Fitting a nanobody to a DUF6894 protein

A surface that mixes oily and acidic side chains poses a chemical problem: a binder has to cover the nonpolar parts without stranding the charges away from water. The DUF6894 domain-containing protein from Chelatococcus presents such a site, built from helix, strand and loop.

Target sequence: MRYYFHLSTGREIVLDDCGLERSDLDEVRIEVMQAIEELRDENPFANWDGWRFDVTDATGSRLFSVFLTTPLH

Starting nanobody: QVQLQESGGGLVQAGGSLRLSCAASAAIFIFSTMGWYRQAPGKERAAAAAASRGGDTNAADSVKGRFTISRDNAKNTVYLQMNSLKPEDTAVYYCAAEREFPLPRTYWGQGTQVTVSS

Folding the sequences together gives this model.
């Protein structure tokens, strides 16, 4: 199934118009959490308030959302 | 930690073949166009081939028909199959991940040497 990783920054939305094939949603959830961890490690003083991934299917239906400020452990 | 891990470089005679591999962390791979760059002695680093997240590929004119990039999304790995190698292909080859969002960033591997003898 192809998943789309849209990003909301609180002021604008960056659409993922390409997406990526993955086998199941649980895998996608884990990968999004890993990506958030890496982004926060790369930018330890950044303010992520209001930043959110919205993960959708090809029809645009929201499958889940995660704020970049989410607790990682 | 190493976020991109290249392998497969080495010494080969002209006309020979090599296959380069680059494994990436899942987080980098899922947001990035994956590609291979090369830097020959005394030259600037230049793009050799790229594979988009959607599966579209491209290659520099100097290597079209000889180099094929492929992307294995299940293994978070990109490959460069190099055929019909020429001495002018001698370079350090770098795996690159060009993350498009949330903030654009380019990740680089440490490089692998490819040497093509005449």
């Amino acid at each position: 199934m192809r998943y789309y990783f849209h990003l909301s920054t609180g002021r604008e939305i960056v659409l993922d118009d390409c997406g990526l094939e993955r086998s199941d949603l649980d895998e996608v959830r884990i990968e999004v959490m890993q990506a958030i961890e890496e982004l926060r490690d790369e930018n330890p003083f950044a303010n992520w308030d209001g930043w959110r991934f919205d993960v959708t299917d090809a029809t645009g239906s929201r499958l889940f959302s995660v704020f970049l400020t989410t607790p990682l452990h | 930690q190493v976020q991109l891990q290249e392998s497969g470089g080495g010494l080969v005679q002209a006309g020979g073949s090599l296959r380069l591999s680059c494994a990436a962390s899942a987080a980098i791979f899922i947001f990035s166009t994956m590609g291979w760059y090369r830097q020959a002695p005394g030259k600037e680093r230049a793009a050799a081939a790229a594979a988009s997240r959607g599966g579209d590929t491209n290659a520099a004119d100097s290597v079209k028909g000889r180099f094929t990039i492929s992307r294995d999304n299940a293994k978070n790995t990109v490959y460069l199959q190099m055929n019909s190698l020429k001495p002018e292909d001698t370079a350090v080859y770098y795996c690159a991940a060009e993350r498009e969002f949330p903030l654009p960033r380019t990740y680089w591997g440490q490089g692998t040497q490819v040497t093509v003898s005449s």

Both the complexes and the binding outcomes described here are computed, not measured. Residues are numbered sequentially along each chain, without an antibody numbering scheme. Every replacement is in the binder, and each mutant is made from the running best and compared with it.

1. Pro102→Ile changes a CDR3 residue that rests against target Leu7 and Leu39. The mutant ranks about the same, so the starting design remains the running best. Isoleucine keeps both partners and also reaches target Phe53, but this added nonpolar contact brings no evident advantage by itself.

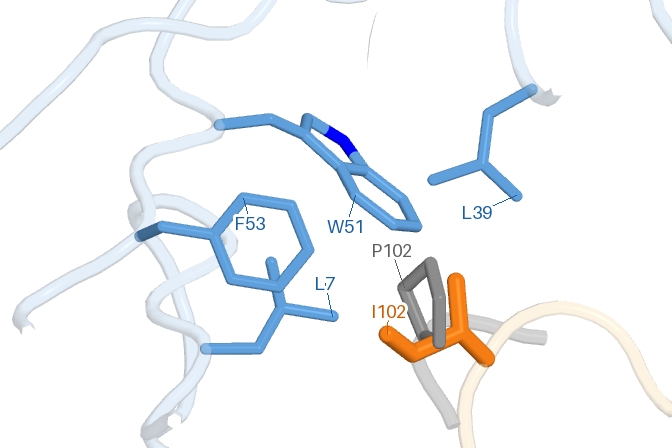
Pro102→Ile near target Leu7, Leu39, Trp51 and Phe53, with the old side chain gray, the new one orange and target residues blue. The close-ups each come from a single predicted structure, whose polar contacts are dashed; only those that persist from model to model count as bonds in the text.

2. Ala26→Pro and Phe31→Trp in CDR1 accompany Gly54→Ala in CDR2. Ala26 lies against target Glu31, Phe31 meets target Phe5 and Phe53, and Gly54 grazes target Arg2 and Cys18. Predicted binding is essentially unchanged, and none is kept. Pro26 adds target Gln34, Trp31 adds target Ala35, and Ala54 settles against target Cys18. The aromatic patch seems to have room for a larger ring, although opposing effects could be cancelling.

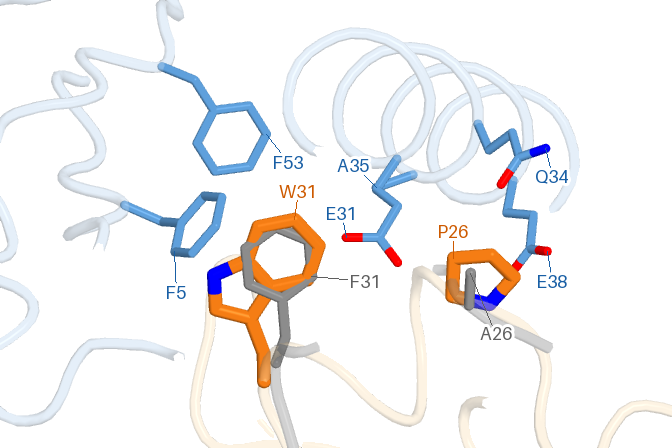
Phe31→Trp and Ala26→Pro beside target Phe5, Glu31, Gln34, Ala35, Glu38 and Phe53.

3. Arg105→Met removes a CDR3 charge that lies against target Glu42 and forms a salt bridge with it. The ranking holds level, and arginine stays. Methionine finds no lasting partner, so this bridge looks dispensable, perhaps because binder Arg99 and Tyr107 also engage that glutamate.

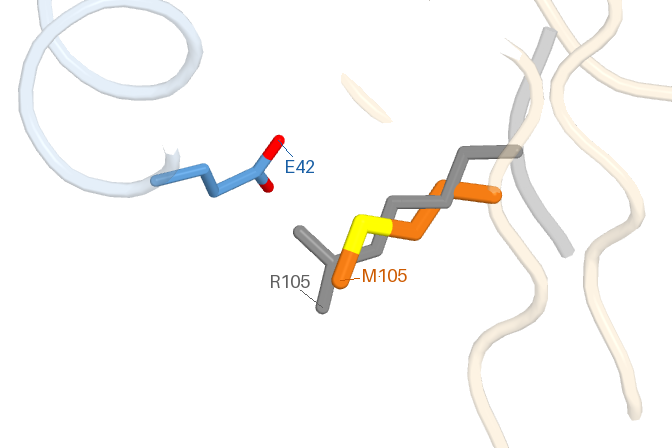
Arg105→Met beside target Glu42.

4. Phe31→Val shrinks the CDR1 side chain that meets target Phe5 and Phe53. This is predicted to diminish binding and is dropped. No reliable bound arrangement emerges. Valine is probably too short to reach a patch that both phenylalanine and tryptophan can cover.

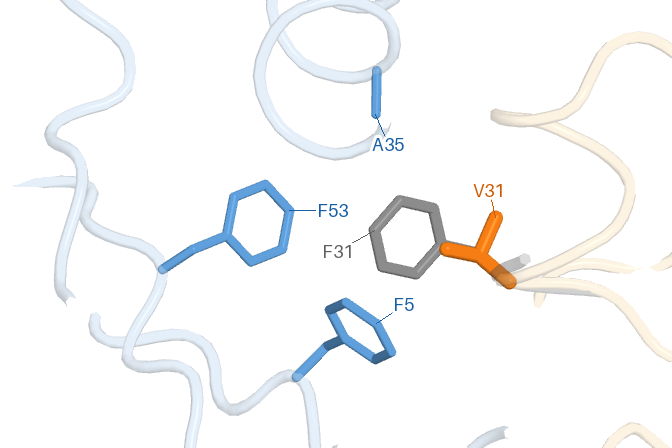
Phe31→Val overlaid on the earlier pose, with target Phe5, Ala35 and Phe53.

5. Ile28→Leu and Ile30→Leu in CDR1 are combined with Pro102→Ile. Ile28 skims target Glu38, Ile30 touches target Leu20 and Glu31, and Pro102 sits on target Leu7 and Leu39. The mutant ranks better and becomes the running best.

Leu28 remains peripheral, Leu30 keeps only target Glu31, and Ile102 extends to target Trp51 and Phe53. Elsewhere, binder Ala27 gains a backbone hydrogen bond to target Glu38, binder Asn76 hydrogen-bonds to target Glu31, and binder Phe101 reaches target Leu7, while the Arg105 bridge disappears. The loops may be seating better together, but no single replacement can take the credit, and Ile102 alone was neutral.

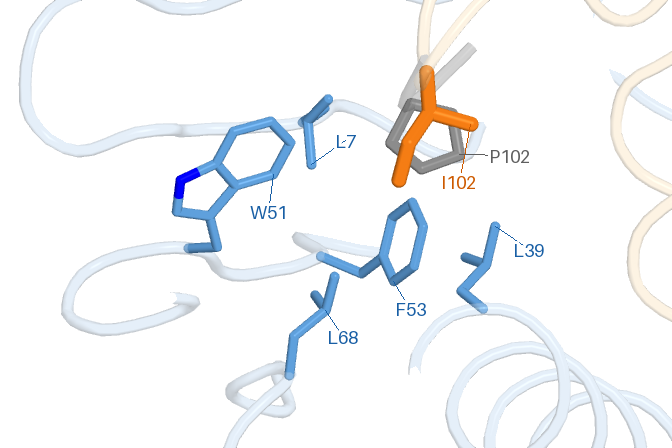
Pro102→Ile among target Leu7, Leu39, Trp51, Phe53 and Leu68.

6. Ala26→Gly, Leu28→Gln and Phe101→Ile alter CDR1 and CDR3. Ala26 makes a backbone hydrogen bond to target Glu38, Leu28 brushes that same residue, and Phe101 lies on target Leu7 and Val14. The combination ranks worse and is set aside. Gly26 loses the hydrogen bond, Gln28 stays marginal, and Ile101 only grazes target Val14. Binder Ala27, Asn76 and Ile102 also lose contacts. Glycine's flexibility might loosen CDR1, but the three effects cannot be separated.

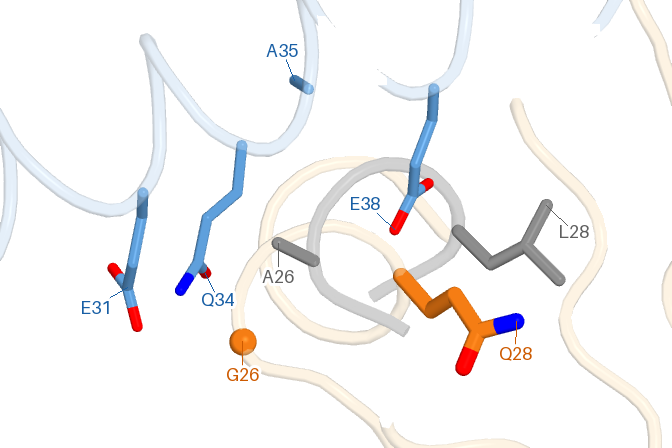
Ala26→Gly and Leu28→Gln near target Glu31, Gln34, Ala35 and Glu38.

7. Leu28→Ile restores the original residue at a CDR1 position that scarcely reaches target Glu38. Predicted binding hardly moves, and leucine is retained. Ile28 is just as peripheral, though contacts shift elsewhere and the Arg105 bridge returns. The gain in mutant 5 therefore probably owes more to Leu30, alone or with Ile102.

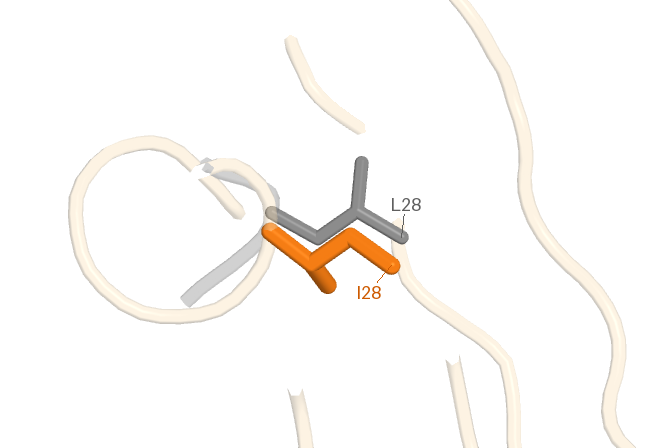
Leu28→Ile, with no target residue near enough to be drawn.

8. Phe29→Tyr adds a hydroxyl to a CDR1 ring that leans on target Arg22. It is predicted to boost binding greatly, and the mutant becomes the running best. The ring now lies against target Leu20. A hydroxyl could favor a different ring placement at the edge of the site, but no hydrogen bond from it to the target appears, and the contacts do not explain so large a gain.

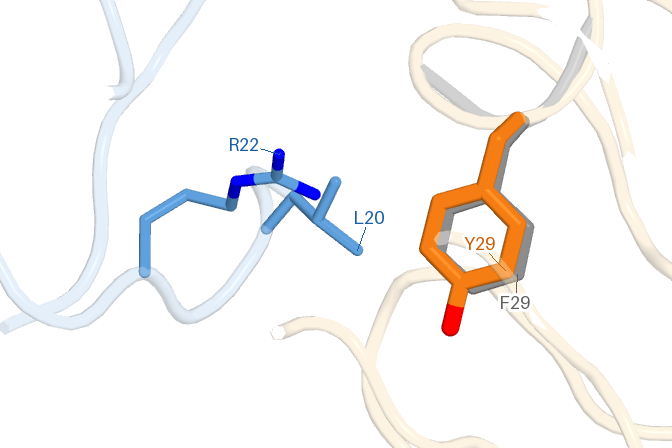
Phe29→Tyr beside target Leu20 and Arg22.

9. Ala26→Thr, Tyr29→Ile and Arg53→Ile put branched side chains into CDR1 and CDR2. Ala26 touches target Gln34 and Ala35 and has a backbone hydrogen bond to target Glu38, while Tyr29 covers target Leu20. Arg53 forms a salt bridge with target Asp16 and a backbone hydrogen bond with target Arg2. The mutant ranks far worse and is discarded. It has no convincing docked position. Crowding at 26, the missing ring or the lost charge could each be responsible.

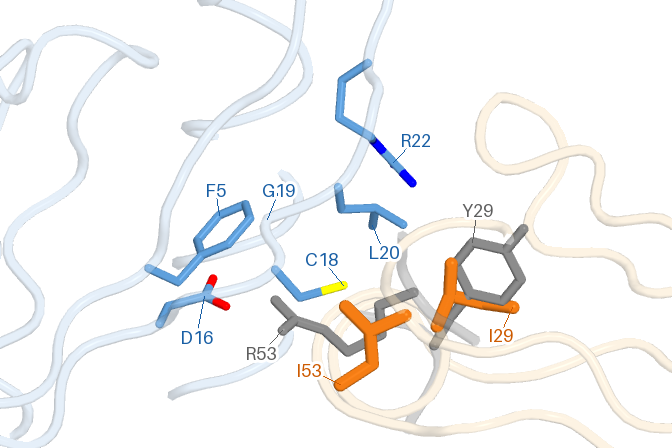
Arg53→Ile and Tyr29→Ile overlaid on the earlier pose, near target Phe5, Asp16, Leu20 and Arg22.

10. Leu30→Gly strips away a CDR1 side chain nestled against target Glu31 and Val32. Predicted binding falls sharply, so leucine stays. The complex no longer models reliably. Glycine probably leaves a gap against the target helix and makes the loop more mobile.

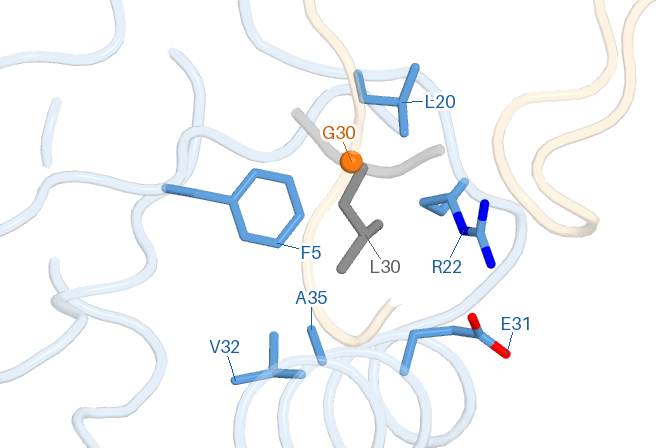
Leu30→Gly overlaid on the earlier pose, near target Leu20, Glu31, Val32 and Ala35.

11. Arg99→Lys exchanges one positive residue for another at a CDR3 salt bridge to target Glu42. The mutant ranks far worse and is not kept. Lysine still makes the bridge, so the contacts do not account for the drop. Arginine's flat guanidinium group can offer several hydrogen bonds at once, and that geometry may matter here.

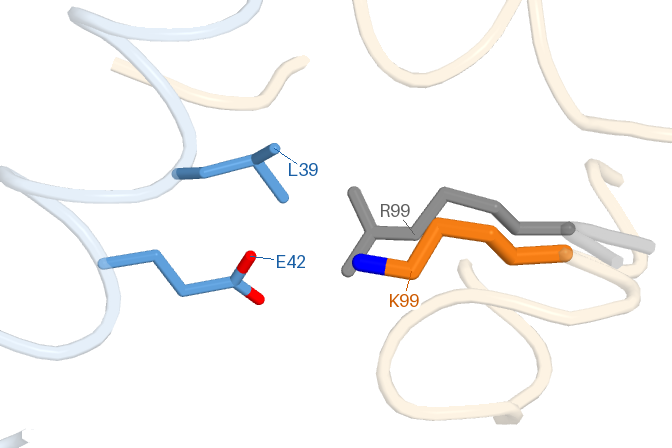
Arg99→Lys beside target Leu39 and Glu42.

12. Arg53→Ser shortens the CDR2 residue that pairs with target Asp16 and bonds through the backbone to target Arg2. A large loss of binding is predicted, and arginine stays. The binder's placement becomes uncertain, plausibly because serine has neither the reach nor the charge to pair with the aspartate.

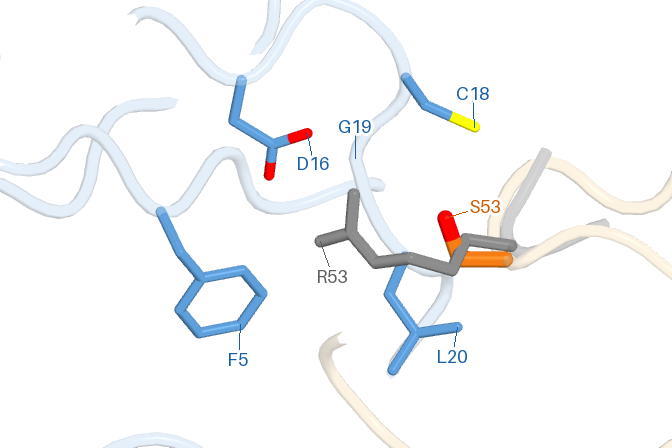
Arg53→Ser overlaid on the earlier pose, near target Asp16, Cys18 and Gly19.

13. Tyr29→Glu, Arg53→Met and Gly54→Asp change the ring on target Leu20, the partner of target Asp16, and a glycine whose backbone bonds to target Arg2. The result ranks far worse and goes no further. No dependable complex is found. Adding two acids and removing a base probably suits this acidic surface poorly, although the individual costs are unknown.

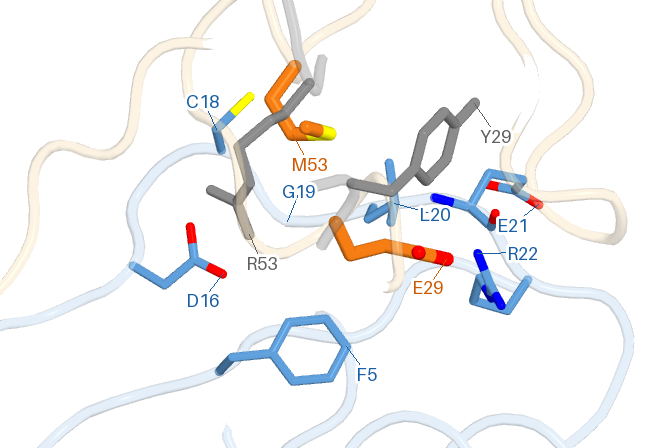
Arg53→Met and Tyr29→Glu overlaid on the earlier pose, near target Asp16, Leu20, Glu21 and Arg22.

14. Arg53→Phe puts an aromatic ring in place of the side chain bridging to target Asp16. This is predicted to diminish binding severely and is dropped. Again the binder lacks a well-defined position. With serine and phenylalanine both faring badly, the need seems to be for arginine's charge and hydrogen bonding more than its bulk.

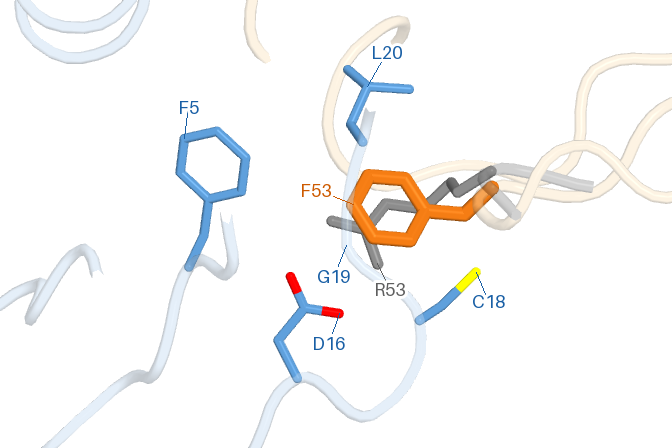
Arg53→Phe overlaid on the earlier pose, near target Phe5, Asp16 and Leu20.

15. Phe101→Ile trims a CDR3 ring that now touches target Leu7, Val14 and Asp16. The mutant ranks better and takes over as the running best. Isoleucine keeps only target Asp16, so added contact cannot be the explanation. A smaller side chain may let the loop sit more comfortably. The same replacement was part of mutant 6, where its companions or the absence of Tyr29 may have masked a benefit.

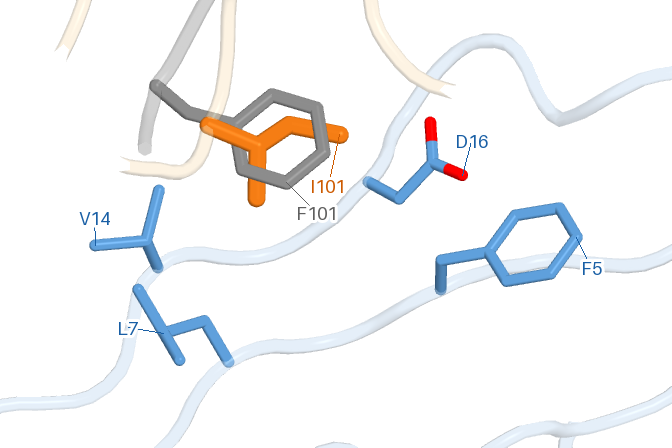
Phe101→Ile among target Phe5, Leu7, Val14 and Asp16.

16. Arg99→Gln neutralizes the CDR3 side chain paired with target Glu42. The predicted loss of binding is large, and arginine is retained. Glutamine makes no persistent contact. Binder Tyr29 and Leu103 gain contacts, while binder Leu30, Ile101 and Ile102 each lose one. Taken with the lysine mutant, this suggests that arginine specifically helps hold the interface in register.

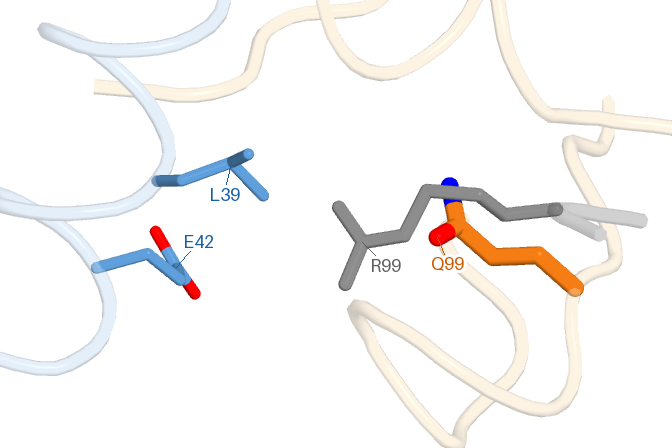
Arg99→Gln beside target Leu39 and Glu42.

17. Arg53→Lys in CDR2 comes with Leu103→Glu and Tyr107→Phe in CDR3. Arg53 engages target Asp16 and Arg2, Leu103 lies on target Trp48 and Trp51, and Tyr107 both rests against and hydrogen-bonds to target Glu42. The mutant ranks far worse and is discarded. It yields no trustworthy arrangement. A charge against two tryptophans and a lost hydroxyl are both plausible costs, so lysine at 53 cannot be judged separately.

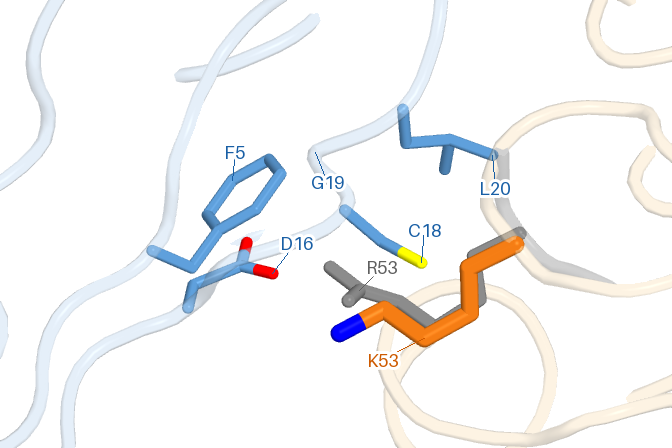
Arg53→Lys overlaid on the earlier pose, near target Asp16, Cys18 and Gly19.

The overall best is mutant 15, carrying Ile28→Leu, Phe29→Tyr, Ile30→Leu, Phe101→Ile and Pro102→Ile. It ranks far better than the start, and its interface is modeled with confidence.

Final nanobody: QVQLQESGGGLVQAGGSLRLSCAASAALYLFSTMGWYRQAPGKERAAAAAASRGGDTNAADSVKGRFTISRDNAKNTVYLQMNSLKPEDTAVYYCAAEREIILPRTYWGQGTQVTVSS

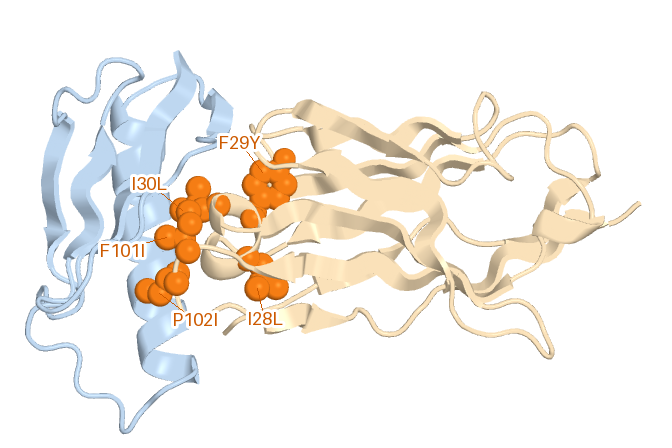
The final complex, with the target pale blue, the binder pale orange and side chains that differ from the start shown as orange spheres.

The predictions favor a nonpolar center flanked by partners for the target's acids. In CDR1, they favor tyrosine at 29 against target Leu20, leucine at 30 against target Glu31 and Val32, and an aromatic ring at 31 against target Phe5 and Phe53. Binder Ala26 and Ala27 lie along the helix with backbone hydrogen bonds to target Glu38. In CDR3, isoleucine is preferred to phenylalanine at 101. Binder Ile102 and Leu103 cover the patch formed by target Leu7, Leu39, Trp48, Trp51 and Phe53, though neither is shown to be essential on its own.

The charged anchors are binder Arg53, facing target Asp16, and binder Arg99, facing target Glu42 with Tyr107 alongside. Binder positions 28 and 105 appear more forgiving. The predictions argue against cutting back the side chains at 30 or 31, neutralizing either anchor, or treating lysine as equivalent to arginine at 99. Less certainly, since they appear only in combinations, they also argue against new acids facing this site.